# Nanobody interface with an alphaproteobacterial XRE family regulator

The target is an XRE family transcriptional regulator from Alphaproteobacteria, possibly a single domain of it.

Target sequence: MIPSQCIAARELLRLSQEQLADMADLSISTIDDFEQGRPVPDCLVATIQVALEAAGVEFIPESGGRPGVHLMKHR

Starting nanobody, numbered sequentially like the target: QVQLQESGGGLVQAGGSLRLSCTASGRTFPLVVMGWFRQAPGKEREFVATVRVYVGSTDYADSVKGRFTISRDNAKNTVYLQMNSLKPEDTAVYYCAASTLKPGRLPSEYDYWGQGTQVTVSS

Predicted complex (target, then binder):
């Protein structure tokens, strides 16, 4: 997961950074650091991705184009 | 807005097992934590166990650690409490609780509550 995918996933779910931090059990500053492209430990990035996937987001890997996200229709 | 419905309580002998269930309905997104409190007669409501719905981390009261296991089924908006090696001191009304915030172990930190289910452990 890259910063642009995290921002797009939050917008799909209509979440603030604070709400995503609560869902991931992380600080708001961790979410903001990642989204602004500042260094964040890989384990914390993985935790954010797990929370977004549990909320119904699917991440599209970069494959000859831009990475993306979409919402699973049951969530 | 959010309704919690418990099930699975009953009478069991000491050393026995029960499994409690709690299903959330209504505006459940984004509930971030679900769990269990209990209240014995004449005592305050006490923390038992919680699970973080989206990341799966768990927290247990010392008195139940190793005997109770909390788990979740996010597709059903349901949490389970597997209670093994039950003791008479586990006798209480067990309440499901949930929050959209990062609560700790205090009942006042939880916004949504079930009606409770009686668990009775005979010696």
């Amino acid at each position: 997961m890259i910063p642009s995918q995290c921002i797009a996933a939050r917008e799909l779910l209509r979440l603030s950074q604070e709400q995503l931090a609560d869902m991931a059990d992380l600080s708001i500053s961790t979410i903001d650091d990642f989204e602004q492209g500042r260094p964040v430990p890989d384990c914390l990035v993985a935790t954010i991705q797990v929370a977004l996937e549990a909320a119904g987001v699917e991440f599209i890997p970069e494959s000859g184009g831009r990475p993306g996200v979409h919402l699973m229709k049951h969530r | 807005q959010v309704q919690l419905q418990e099930s699975g309580g009953g009478l069991v002998q000491a050393g026995g097992s029960l499994r409690l269930s709690c299903t959330a309905s209504g505006r459940t997104f984004p509930l971030v934590v679900m769990g269990w409190f209990r209240q014995a007669p004449g005592k305050e409501r006490e923390f038992v166990a919680t699970v973080r719905v989206y990341v799966g981390s768990t927290d247990y009261a010392d008195s139940v650690k190793g005997r109770f296991t909390i788990s979740r089924d996010n597709a059903k908006n349901t949490v389970y409490l597997q209670m093994n090696s039950l003791k008479p001191e586990d006798t209480a009304v067990y309440y499901c609780a949930a929050s959209t915030l990062k609560p700790g172990r205090l009942p006042s930190e939880y916004d949504y509550w079930g009606q409770g289910t009686q668990v009775t452990v005979s010696s």

All structures and outcomes here are computed predictions, with nothing measured in a lab.

## CDR2 and neighboring CDR1

The first mutant is Y54H. In the starting design, which serves as the baseline, CDR2 residue Y54 rests against the target's helical residues M23, A51, A54 and A55. The swap sharply decreases predicted affinity, and no reliable pose emerges. Histidine is smaller and more polar than tyrosine, so it probably covers this nonpolar patch poorly.

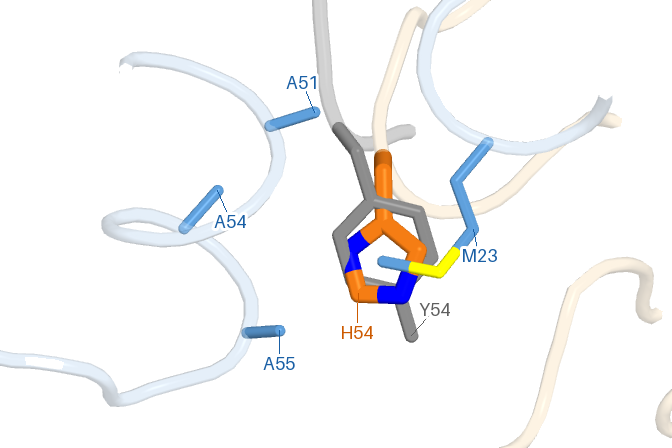
Y54H beside target M23, A51, A54 and A55, with the old side chain gray, the new one orange and target residues blue. Here and below, any dashes link polar atoms that lie close in one sampled model; the discussion ignores those that don't recur across predictions.

Y54R/V55P replaces the same tyrosine along with V55, which touches target A24 and A51. Upon these swaps, the complex is predicted to form far less readily, and its geometry is uncertain. Arginine brings charge to a nonpolar surface and proline restricts the loop backbone; either could be responsible.

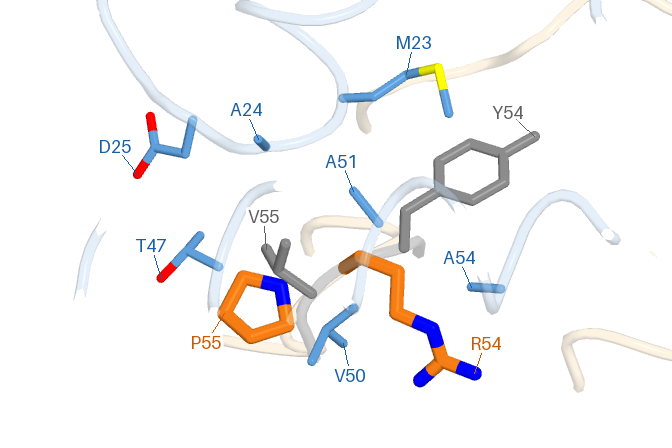
Y54R/V55P with target M23, A24, A51 and A54.

V55P/S57G keeps the tyrosine, changing V55 and nearby S57, which only grazes target D25. This mutant's modelled binding falls far short of the baseline, with no trustworthy placement. A rigid proline and a flexible glycine could each reshape CDR2, and their effects cannot be separated.

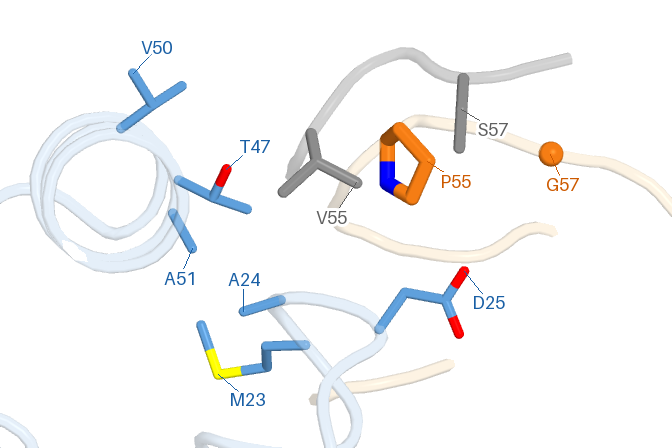
V55P/S57G with target A24, D25 and A51.

V32T/R52G alters V32 in CDR1, which lies against target D22 and M23, and R52 in CDR2, which forms a salt bridge with target D25. The predicted effect is strongly unfavorable, and the mutant finds no clear pose. Glycine cannot make the salt bridge, a plausible cause, though threonine also adds polarity beside the target's methionine.

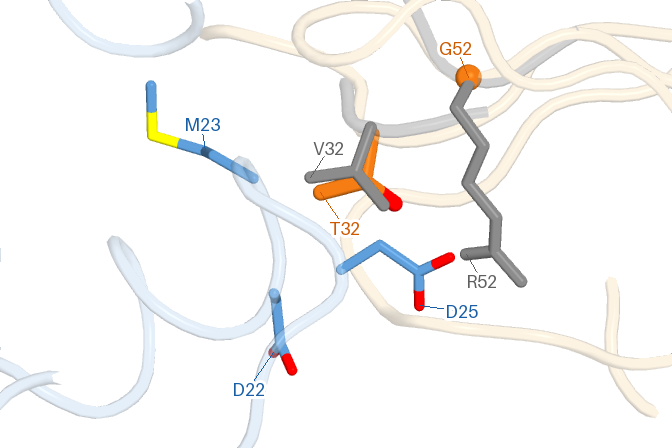
V32T/R52G laid onto the earlier design's pose, with target D22, M23 and D25.

Y54L puts a branched aliphatic side chain in place of the ring covering target M23 and the three alanines. Predicted binding deteriorates greatly, leaving no dependable contacts to examine. Leucine is hydrophobic, so that property alone appears insufficient here.

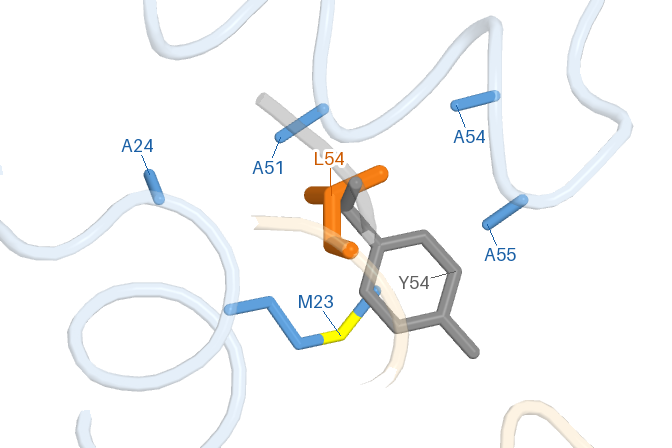
Y54L with target M23, A24, A51, A54 and A55.

Y54M offers the same target patch a flexible, unbranched side chain instead of the tyrosine. The change greatly lowers computed affinity, again without a settled pose. Methionine can adapt to many surfaces, but it probably cannot reproduce the broad, flat face of an aromatic ring.

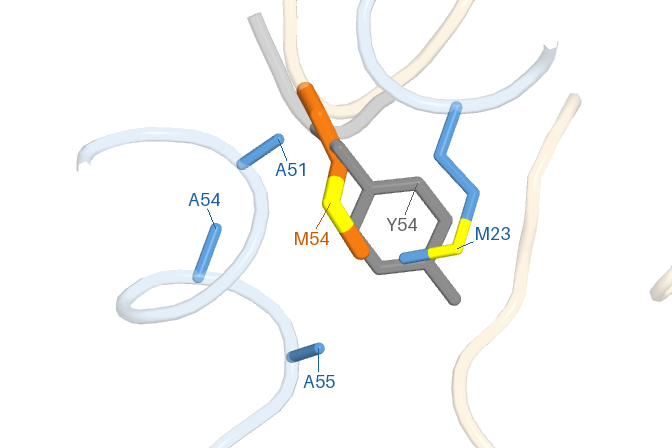
Y54M with target M23, A51, A54 and A55.

R52K/V55I makes conservative swaps at the salt bridge to target D25 and at the valine touching target A24 and A51. With both in place, the complex is predicted to form more readily, and this mutant becomes the baseline. K52 keeps the salt bridge, and I55 meets the same two alanines. Isoleucine may fill the space more fully, or lysine may fit the aspartate better, but the unchanged partners do not reveal which swap matters.

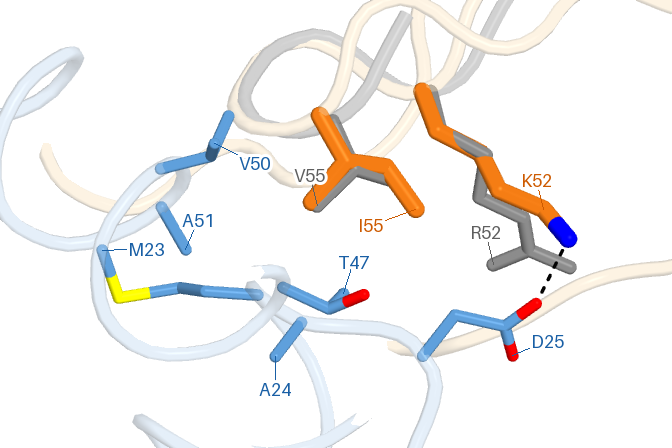
R52K/V55I with target A24, D25 and A51.

Y54N/I55T places small polar residues at the two CDR2 positions that together cover target M23, A24, A51, A54 and A55. Its predicted binding trails the baseline by a wide margin, and no convincing pose is found. Both swaps remove nonpolar surface, and the target's alanine side chains offer no hydrogen bonds in return.

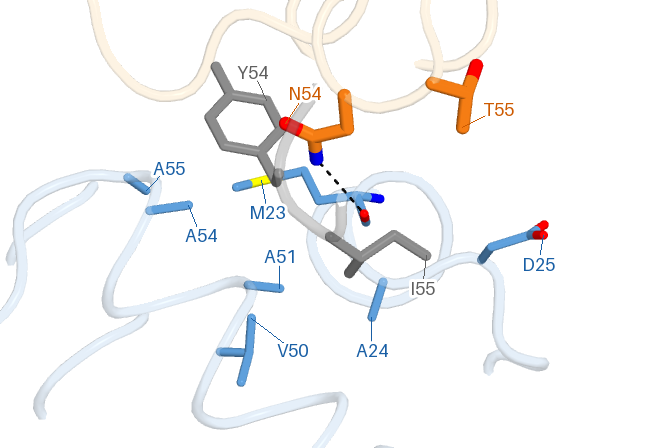
Y54N/I55T with target M23, A24, A51, A54 and A55.

## CDR3 alongside the other loops

T100I changes a CDR3 threonine that makes only glancing contact with target D22. The computed effect on binding is unfavorable. I100 still just brushes D22, so the contacts do not explain the loss. The threonine hydroxyl may help support the loop's shape.

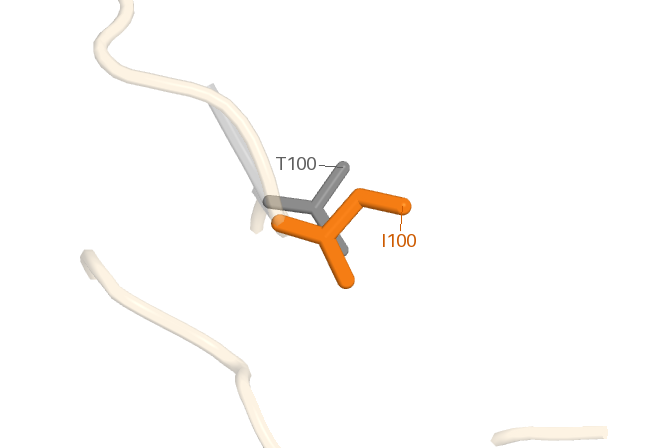
T100I, with no target residue close enough to be drawn.

T28E/I55Y combines a swap at CDR1 residue T28, which has no consistent target contact, with one at I55, which sits against target A24 and A51. Predicted binding worsens greatly, and the pose is unresolved. Tyrosine may be too bulky at 55, although the added negative charge could also be unwelcome near this acidic face of the target.

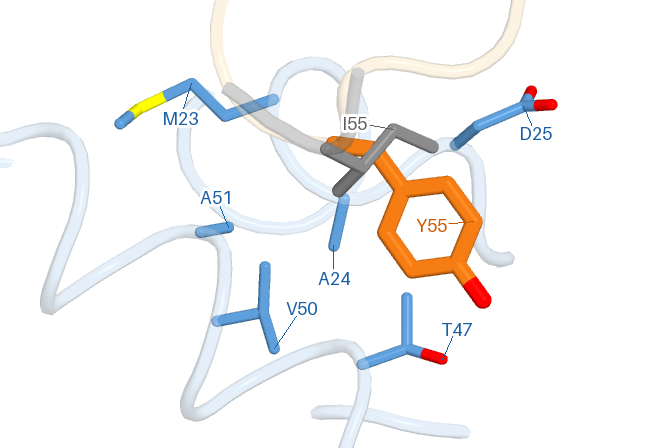
I55Y laid onto the earlier design's pose, with target A24, T47, V50 and A51.

F29V/T100M replaces F29 in CDR1, which in the baseline nestles among target L13, L15, M23 and A55, and T100, at the fringe of target D22. The pair markedly reduces predicted affinity and yields no credible pose. Valine probably cannot span the hydrophobic cluster as phenylalanine does, but losing T100 may contribute too.

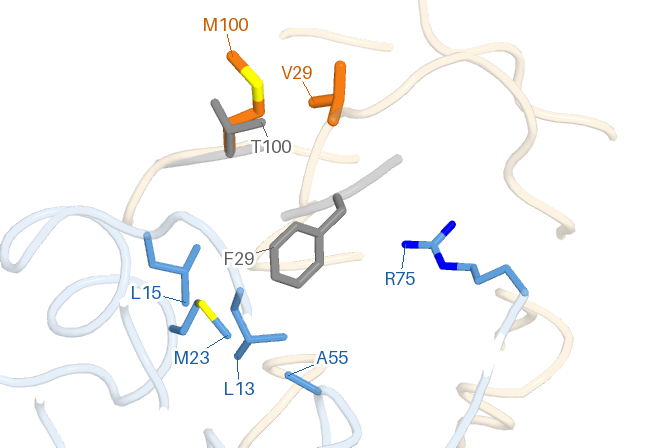
F29V/T100M laid onto the earlier design's pose, with target L13, L15, M23 and A55.

Y54T exchanges the CDR2 ring over target M23, A51, A54 and A55 for a short side chain that also carries a hydroxyl. The modelled complex forms much less readily and has no well-defined arrangement. As with the other swaps here, the likely problem is losing the large aromatic surface, for which a hydroxyl is no substitute.

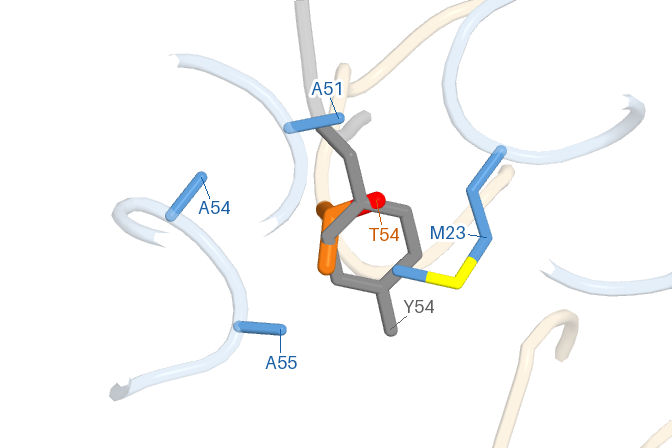
Y54T with target M23, A51, A54 and A55.

## Around the target's A24 and D22

I55L/L101G shifts the branch point of the side chain touching target A24 and A51, and removes a CDR3 leucine that only skims target D22. This mutant outperforms the baseline in predicted binding and takes its place. L55 contacts just A24, while G101 stays marginally in touch with D22. No new contact accounts for the gain, though removing a greasy side chain near an acidic residue may help.

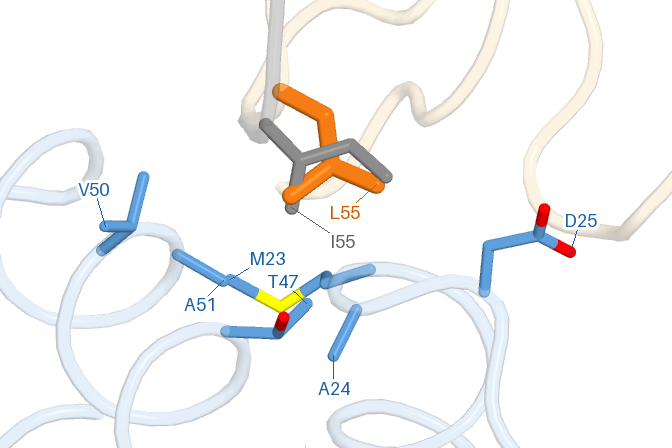
I55L with target A24, T47, V50 and A51.

L55W/T100S puts tryptophan where L55 meets target A24 and trims T100, next to target D22, to serine. The predicted effect is severely unfavorable, with no reliable docking. Tryptophan may crowd the site, as suspected for tyrosine, but the serine's share of the loss is unknown.

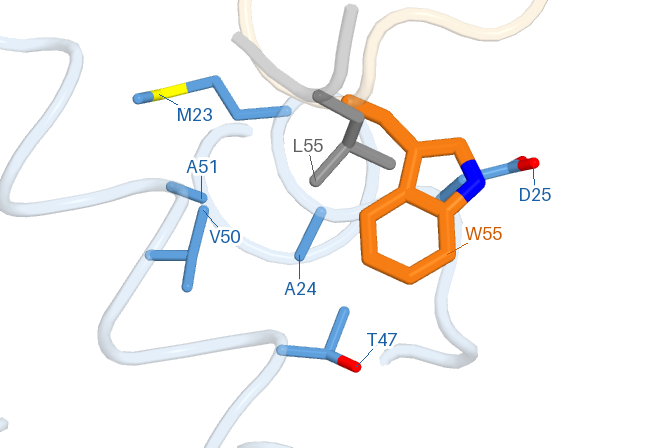
L55W with target A24, T47, V50 and A51.

L55I returns isoleucine to the position touching target A24, while G101 stays. Predicted binding holds about steady, and the baseline keeps L55. I55 reaches both A24 and A51 of the target without apparent benefit. The two isomers seem interchangeable, which points to L101G as the source of the earlier gain.

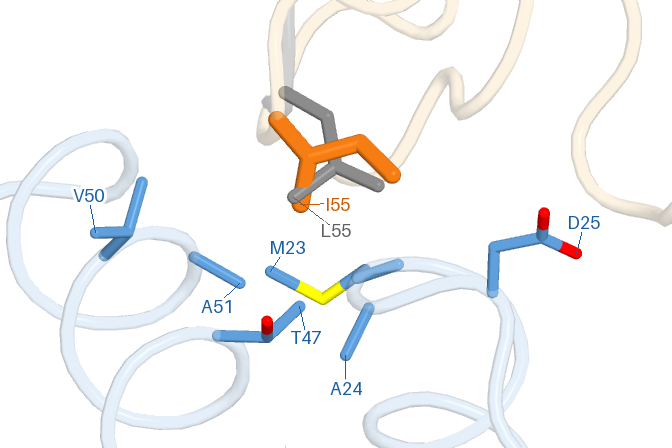
L55I with target A24, T47, V50 and A51.

P30A/T100Y changes the CDR1 proline lying against target L15 and M23, along with the threonine bordering target D22. Together the swaps steeply decrease computed affinity, and no pose can be trusted. Alanine may loosen the loop that presents the binder's F29, or tyrosine may disturb CDR3.

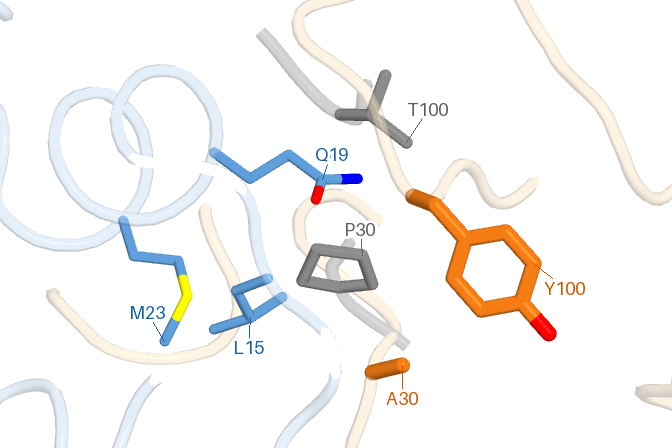
P30A/T100Y with target L15, Q19 and M23.

G101R adds a long, positively charged side chain where the CDR3 glycine scarcely reaches target D22. Upon this swap, the complex is predicted to form more readily, and the mutant becomes the baseline. R101 makes salt bridges with target E18 and D22. These residues lie one helical turn apart, so a single arginine can reach both, likely supplying charge pairing that leucine and glycine cannot.

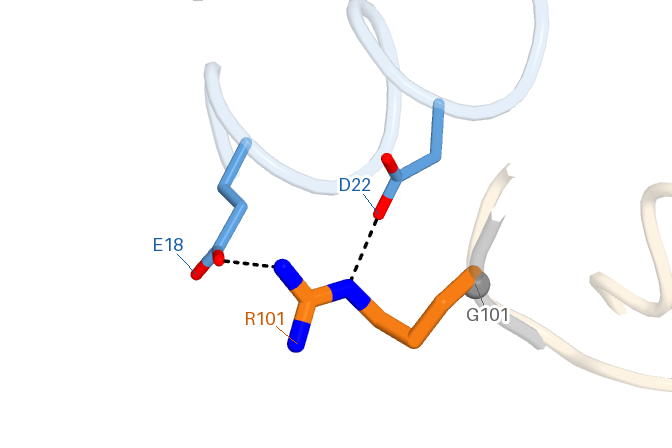
G101R with target E18 and D22.

## What the target wants from a binder

The best design carries R52K, V55L and L101R relative to the start. Its predicted binding is far better, although the modelled interface is only moderately certain.

Final sequence: QVQLQESGGGLVQAGGSLRLSCTASGRTFPLVVMGWFRQAPGKEREFVATVKVYLGSTDYADSVKGRFTISRDNAKNTVYLQMNSLKPEDTAVYYCAASTRKPGRLPSEYDYWGQGTQVTVSS

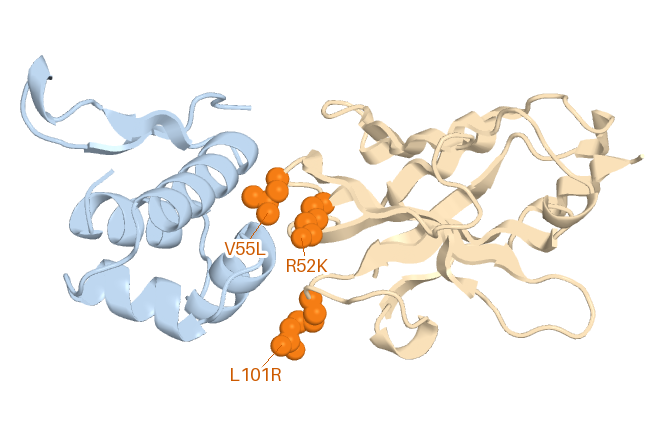
The whole final complex, with the target pale blue, the binder pale orange and side chains that differ from the start as orange spheres.

The predictions favor aromatic and aliphatic side chains over the target's nonpolar surface. Binder Y54 covers target M23, A51, A54 and A55, and none of its tested replacements is tolerated. Binder position 55 suits a medium aliphatic residue, leucine or isoleucine; in the final model, L55 touches target A24, T47 and A51. In CDR1, F29 meets target L13, L15 and A55, while P30 and V32 lie against target M23. These three are worth keeping, though each is tested only alongside another swap.

Along the target's acidic edge, the predictions favor positive charge. Binder K52 pairs with target D25, and R101 with target E18 and D22. Binder K102, never varied, also contacts target D22 and D25 and hydrogen-bonds to the backbone of target L26.

The predictions argue most clearly against replacing the binder's Y54, and also favor keeping T100 despite its minimal contact. On the weaker evidence of paired swaps, they discourage removing the charge at binder position 52 or placing proline, threonine or a large aromatic residue at 55.